Side-chain swaps in a nanobody against a HicB-like antitoxin

A glutamate stands on one strand of our target, its charge flanked by small and hydrophobic residues. The target is a HicB-like antitoxin domain-containing protein from Pseudomonadota, and the binder is a nanobody.

Target sequence: MLYPVAIEMGDDEHAYGIIFPDLPNCFSAGDTLDEALNNAHEAAEMYLEDLAERQIPPPQASNLERLQMDPEYHGWSWAIIDVNIEPYCSVQQPQRDER

Starting nanobody: QVQLVETGGGLVQPGGSLRLSCTASGFTFDIFRERWVRQAPGKGLEWLSGINVNSGITTYADSVKGRFTISRDNAKNTLYLQMNSLQPDDTAVYFCAAIAAKRRPGGGGYIFGEYWGQGTQVTVSS

The two are predicted to dock like this:
């Protein structure tokens, strides 16, 4: 699933910060953008694993263009993180009482 | 230990002004974004305004745009909310919140948190 992330850009003196609008309380940071994005991918996997343990399916990803129009997220930098959600799906297969 | 403390709440008449302050302490954390959120009696949380600490970019909800101004003094690690033209519907507990991280001891990544203050009561009444 392609999750948008909002990025607070860092510099030589400040870390990069990343939030997931679709994954409440899922955050990451890094000393470089690459580090922050790699950490964001790990944070999302841990977040989805925790939801799966509580039988909560992965949230749907929002449309990036709609997020960019949201006043709360104006002025952020953006990226897309592709997370393999299959391990975290709480998919209950339909039970058939056939044989 | 990171701590956020709001001050500046109180009772004010309609049309009045208040300035809220939120001071962050605990120097081991990099703060990335701060925001003001309020909760009116019997209502959910309402996001009001945010500021990106590094870029200084500010954002506002439509309900407060033009009346409220967010600002930050980075040297004092203090967030402000100037509230003008207050109306009874602005009555709420006002919270500051911050997204912050610190480096793990011994390297190898970051510990995150979203941190909230205790809130300060603002009452707009005749």
């Amino acid at each position: 699933m392609l999750y948008p992330v909002a990025i607070e850009m860092g510099d030589d003196e400040h870390a990069y910060g990343i939030i997931f609008p679709d994954l409440p309380n899922c955050f990451s940071a890094g000393d470089t953008l690459d580090e922050a994005l790699n950490n964001a991918h790990e944070a999302a996997e841990m977040y989805l694993e925790d939801l799966a343990e509580r039988q909560i399916p992965p949230p749907q990803a929002s449309n990036l263009e709609r997020l960019q129009m949201d006043p709360e997220y104006h002025g952020w930098s953006w990226a897309i993180i592709d997370v393999n959600i299959e391990p975290y799906c709480s998919v209950q297969q339909p039970q058939r009482d056939e044989r | 230990q990171v701590q956020l403390v709001e001050t500046g709440g109180g009772l004010v008449q309609p049309g009045g002004s208040l300035r809220l302050s939120c001071t962050a302490s605990g120097f081991t954390f990099d703060i990335f974004r701060e925001r003001w959120v309020r909760q009116a009696p019997g209502k959910g949380l309402e996001w009001l305004s945010g500021i990106n600490v590094n870029s200084g970019i500010t954002t506002y909800a439509d309900s407060v745009k033009g009346r409220f101004t967010i600002s930050r003094d980075n040297a004092k690690n203090t967030l402000y909310l100037q509230m003008n033209s207050l109306q009874p519907d602005d009555t709420a507990v006002y919270f500051c919140a911050a997204i912050a991280a610190k480096r793990r001891p011994g390297g190898g990544g970051y510990i995150f948190g979203e941190y909230w203050g205790q809130g300060t009561q603002v009452t707009v009444s005749s």

Every structure and effect on binding here comes from computation, with nothing measured. Numbering runs sequentially along each chain, following no antibody scheme, and that glutamate is Glu8. Each mutant is made from the parent, the best nanobody so far.

1. If the binder carries I111V, does its binding get stronger? No, it is predicted to stay about the same. Neither isoleucine nor valine at this CDR3 position keeps steady contact with the target, so the parent stays.

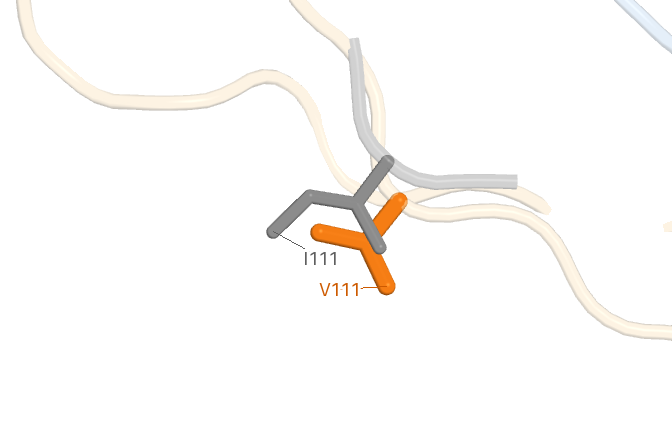
I111V, with the old side chain gray and the new one orange; target residues are blue in close-ups, though none is near enough here. Dashes in these pictures mark polar contacts in a single prediction; only those that persist from model to model count as bonds in the text.

2. Is the N54R mutant likely to gain or lose affinity? Neither; predicted affinity holds. In CDR2, arginine gives up a backbone hydrogen bond with target Glu8 and gains one to the backbone of target Ala15. The trade seems even, and the swap is not kept.

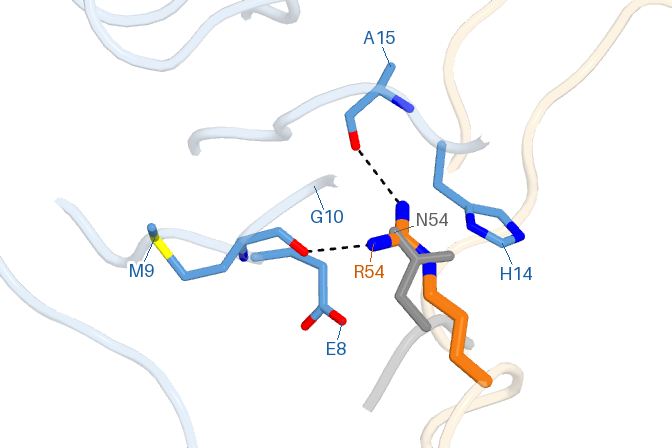
N54R beside target Glu8, Met9, His14 and Ala15.

3. What is the likely effect of F32N+E114L? A predicted loss in binding. The parent's Phe32, in CDR1, rests on target Ala15 and Gly17, while its Glu114, in CDR3, only grazes target Asn25 and Phe27. The mutant cannot be placed reliably; losing the ring is a plausible cause, though the two swaps are confounded.

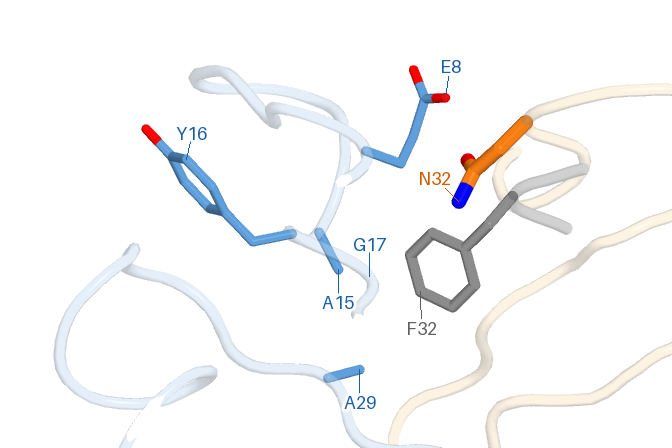
F32N beside target Ala15, Tyr16 and Gly17.

4. Would F32L alone strengthen binding? No, it is expected to weaken it, again with no dependable pose. Leucine is still hydrophobic, so the shallow surface at target Ala15 and Gly17 probably needs the breadth of a flat ring.

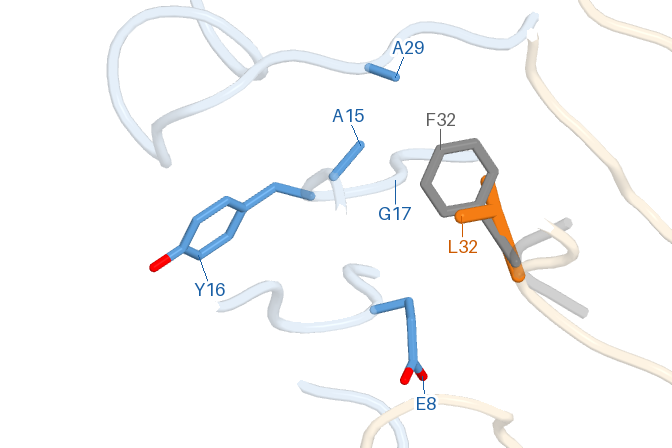
F32L beside target Ala15, Tyr16 and Gly17.

5. Does D30S+R33H+N52D gain or lose affinity? Computed affinity holds, and the parent stays. In CDR1, Ser30 brushes target Ala15, while His33 reaches target Ile19 and, like arginine, meets target Glu72 and Trp76. In CDR2, Asp52 replaces a hydrogen bond to target Glu8 with a nearby like charge, perhaps cancelling the added packing.

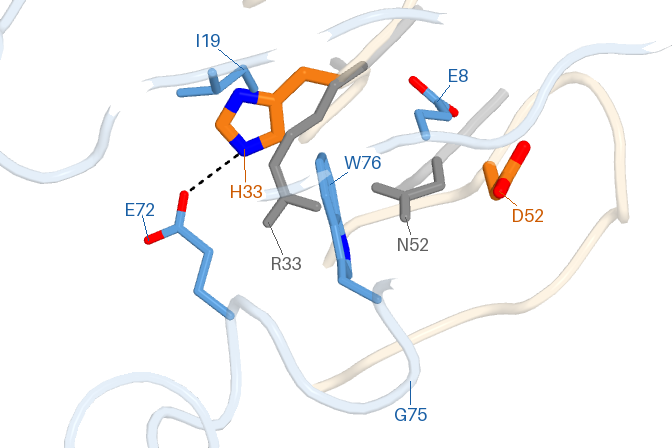
R33H+N52D beside target Glu8, Ile19, Glu72 and Trp76.

6. What should we expect from N52Q? A large predicted gain, making this the new parent. Asparagine hydrogen-bonds to target Glu8 and touches target Trp76; the longer glutamine simply lies against Glu8. The benefit may come through its neighbours: binder Arg33 gains a backbone hydrogen bond with Glu8 and takes over the salt bridge to target Glu72 from binder Arg35.

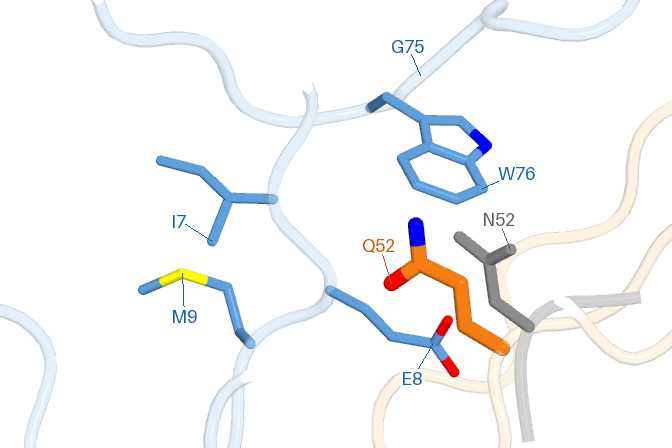
N52Q beside target Glu8, Gly75 and Trp76.

7. If the binder carries T59S+R103H, does it bind more tightly? No, modelled binding is about level, and neither swap is kept. In CDR2, Ser59 keeps target His74 but releases target Glu72. In CDR3, His103 forfeits arginine's salt bridges to target Asp31 and Glu35, suggesting that these are dispensable or offset elsewhere.

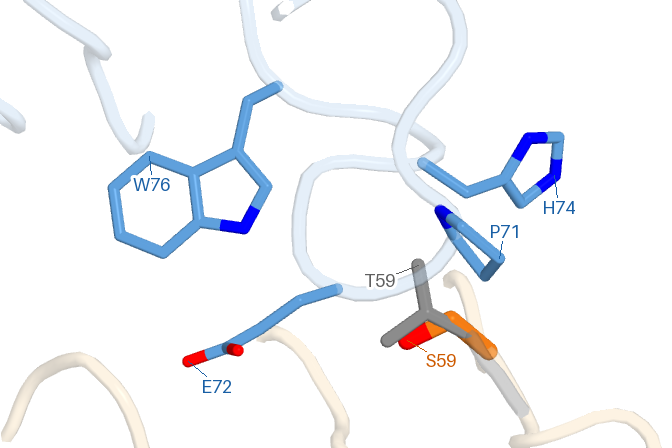
T59S beside target Glu72 and His74.

8. Is N54V+G109L likely to gain or lose affinity? It is predicted to gain, and becomes the parent. Binder Val54 exchanges asparagine's hydrogen bonds for packing along the target loop at Met9, Gly10, Asp11 and His14. Position 109, in CDR3, makes no steady contact before or after, so valine's fit is the likelier explanation, though it is not isolated.

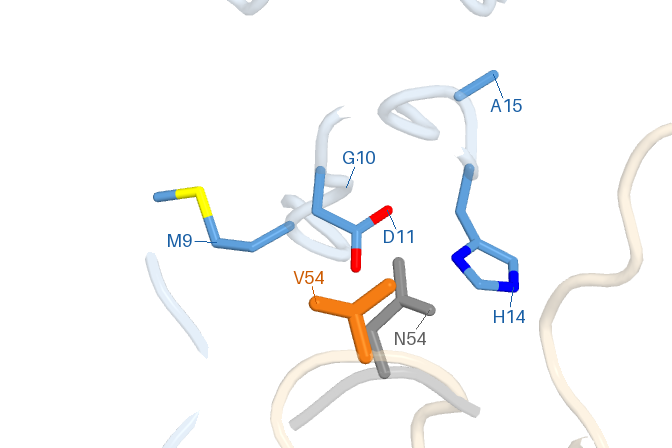
N54V beside target Met9, Gly10, Asp11 and His14.

9. What is the likely effect of R33Y+V54R? A large loss in predicted binding. Binder Tyr33 offers target Glu72 a hydrogen bond in place of a salt bridge, and lets go of target Glu8 and Ile19. Binder Arg54 bonds to the loop's backbone but packs against target His14 alone. Either change could contribute.

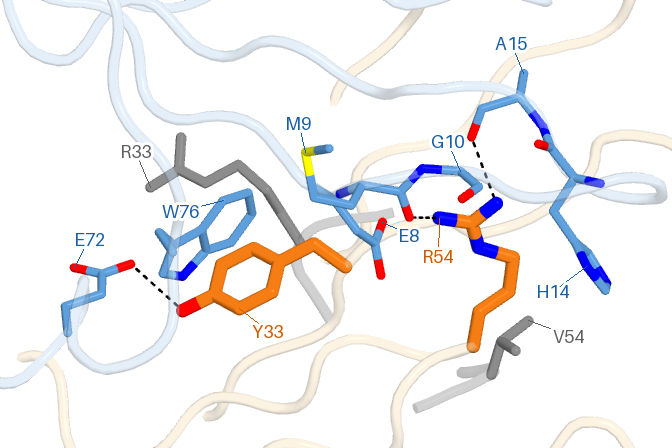
R33Y+V54R beside target Glu8, His14 and Glu72, with the old binder laid onto the new pose.

10. Would V54Y+L109G+G113S make binding stronger? No, it is predicted to weaken. Binder positions 109 and 113 have no lasting target contact in either form. Binder Tyr54 retains only target His14, suggesting that a bulky ring follows this loop less well than compact valine.

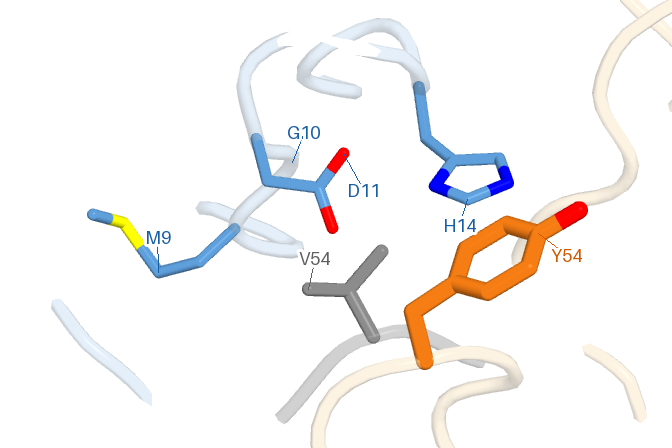
V54Y beside target Met9, Gly10, Asp11 and His14.

11. Does affinity rise or fall with R33E+R103Y? Predicted affinity falls steeply, and no reliable pose emerges. The parent's arginines pair with target acids, Arg33 with Glu72 and Arg103 with Asp31 and Glu35. Both positive charges go, and binder Glu33 would probably be repelled by target Glu8 and Glu72.

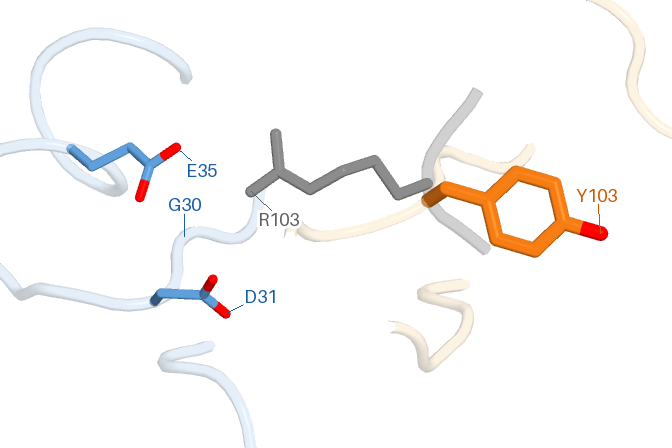
R103Y beside target Gly30, Asp31 and Glu35.

12. What does R33N+I99L+L109G do? Likely no real change in computed binding, so the parent stays. Binder Asn33 loses the salt bridge but preserves the backbone bond with target Glu8 and contact with target Ile19. In CDR3, Leu99 adds Ile19 to its contact with target Phe27, while position 109 remains uninvolved. In this combination, a positive charge at 33 appears optional.

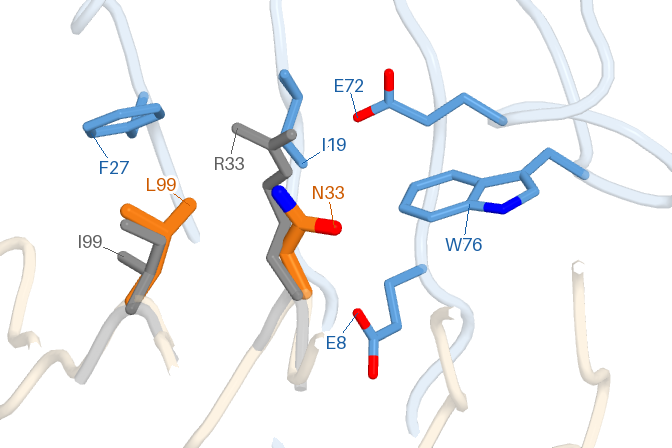
R33N+I99L beside target Glu8, Ile19, Phe27 and Glu72.

13. If the binder carries F32A+R33K+F112H, does binding strengthen? No, it is predicted to weaken greatly, leaving the pose uncertain. Binder Ala32 lacks the ring that covers target Ala15 through Gly17, and Lys33 keeps arginine's charge without its shape. In CDR3, polar His112 replaces a phenylalanine lying along target Phe27, Ser28 and Ala29. Lost hydrophobic packing is a reasonable guess.

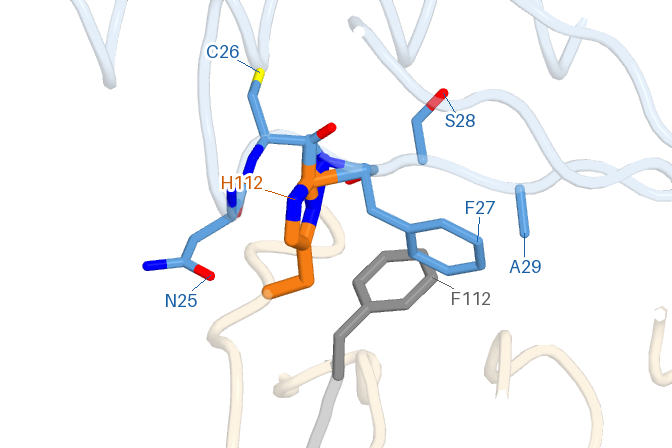
F112H beside target Phe27, Ser28 and Ala29.

14. Is F32H+T59V+Y110R likely to gain or lose affinity? It is expected to lose. Binder His32 finds hydrogen bonds to target Glu8 and Ala15, but binder Val59 releases target Glu72. In CDR3, Arg110 abandons tyrosine's packing on target Ala15, Ala29 and Gly30 and its hydrogen bond to target Asp31. The new polar contacts apparently cannot compensate.

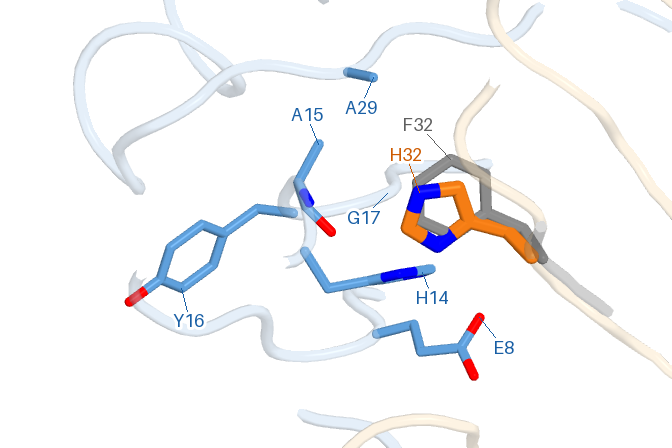
F32H beside target Glu8, Ala15, Tyr16 and Gly17.

15. What is the likely effect of V54Y+I99L? A loss in modelled binding. Binder Leu99 touches target Phe27 as isoleucine does, while binder Tyr54 again gives up target Met9, Gly10 and Asp11. Seeing this with different companion swaps strengthens the case against tyrosine here.

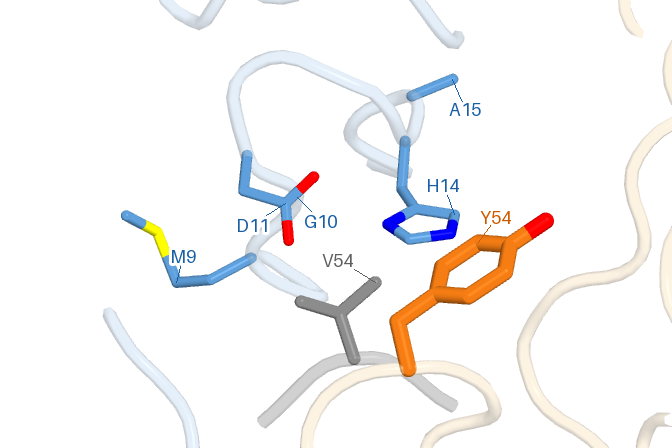
V54Y beside target Met9, Gly10, Asp11 and His14.

16. Would T59S+A101L+I111V tighten binding? Yes, it is predicted to, and this becomes the parent. The pose shifts, and two previously idle CDR3 positions engage a target strand: Leu101 meets target Ala29, and Val111 meets target Phe27 and Ser28. Binder Ser59 keeps only target His74, while binder Phe32 moves from target Ala15 and Tyr16 toward Ile18. Since I111V alone is neutral in the starting design, the gain may depend on the combination.

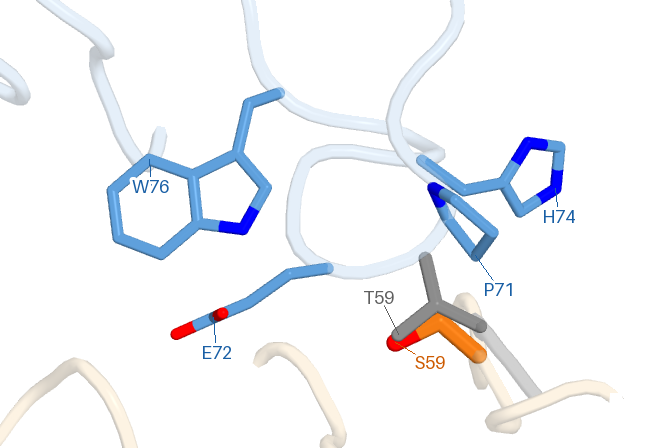
T59S beside target Pro71, Glu72 and His74.

17. Does F32L gain or lose affinity in this parent? It loses predicted affinity. Leucine still touches target Glu8 and Gly17 but misses target Ile18 and Ile19. Phenylalanine is thus favored in both poses, probably for its reach and broad face.

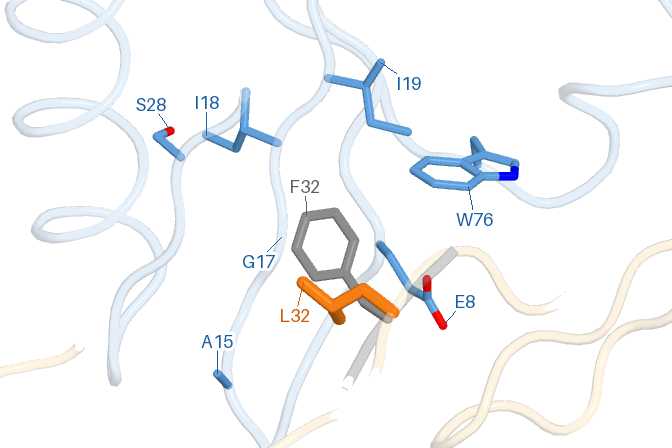
F32L beside target Glu8, Gly17, Ile18 and Ile19.

18. What should we expect from S59T+L109G? A large predicted loss. Binder Thr59 regains target Glu72, but the parent's Leu109 now covers target Ala29 and Gly30, and glycine has no side chain to do so. Binder Asp30 also leaves target His14, and binder Phe32 leaves target Ile18, hinting that the pair undoes part of the shifted fit.

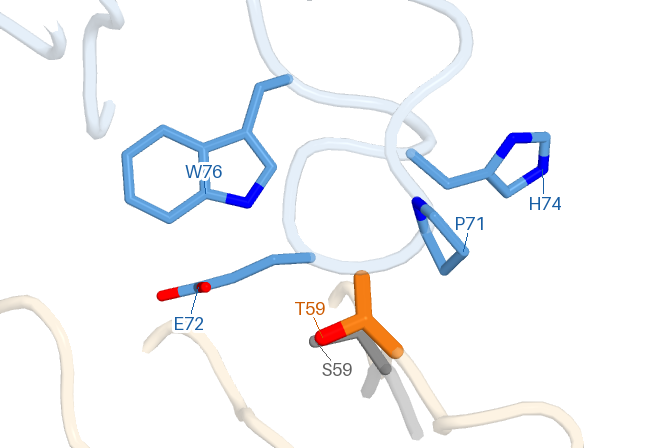
S59T beside target Glu72 and His74.

19. If the binder carries S55A+L109G, does binding get stronger? No, it is predicted to weaken. Position 55, in CDR2, has no steady target contact either way, while binder Gly109 again loses target Ala29 and Gly30. The shared swap suggests that leucine matters in this pose, although it is never removed alone.

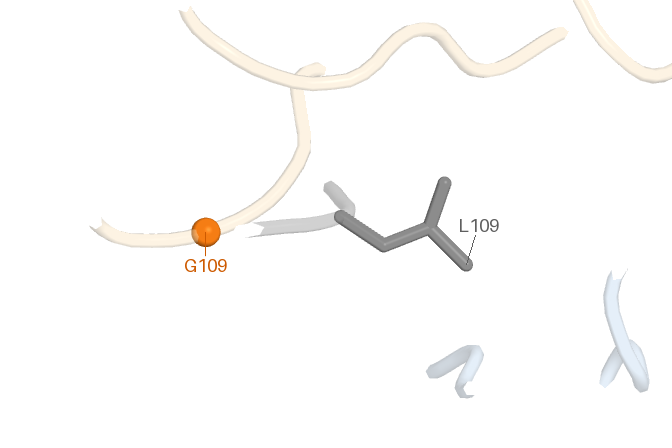
L109G, with the old binder laid onto the new pose and no target residue near enough to draw.

The best design is mutant 16, which carries N52Q+N54V+T59S+A101L+G109L+I111V relative to the start. Its interface is confidently modelled, and its predicted binding is far better.

Final nanobody: QVQLVETGGGLVQPGGSLRLSCTASGFTFDIFRERWVRQAPGKGLEWLSGIQVVSGITSYADSVKGRFTISRDNAKNTLYLQMNSLQPDDTAVYFCAAIALKRRPGGGLYVFGEYWGQGTQVTVSS

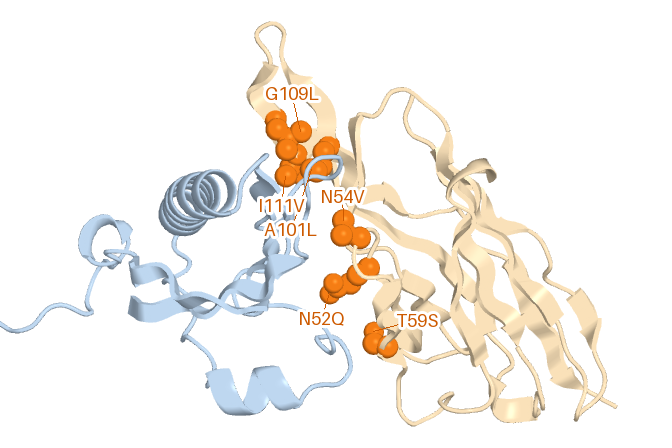
The final complex, with the target pale blue, the binder pale orange and side chains that differ from the start as orange spheres.

So what does this target want? The predictions most clearly favor phenylalanine at binder position 32, spread over target Gly17, Ile18 and Ile19, and glutamine at 52, beside target Glu8. At binder position 33 they accept arginine, histidine or asparagine in the combinations tried, each able to form a backbone hydrogen bond with Glu8.

With less certainty, because the swaps come in groups, they favor compact valine at binder position 54 against the target's Gly10 to His14 loop. They also favor aliphatic side chains at binder positions 99, 101, 109 and 111 along the target's Phe27 to Gly30 strand, accompanied by serine at 59 near target His74.

They argue against a smaller or more polar residue at binder position 32, glutamate or tyrosine at 33, tyrosine at 54, and glycine at 109 once CDR3 lies in the shifted pose.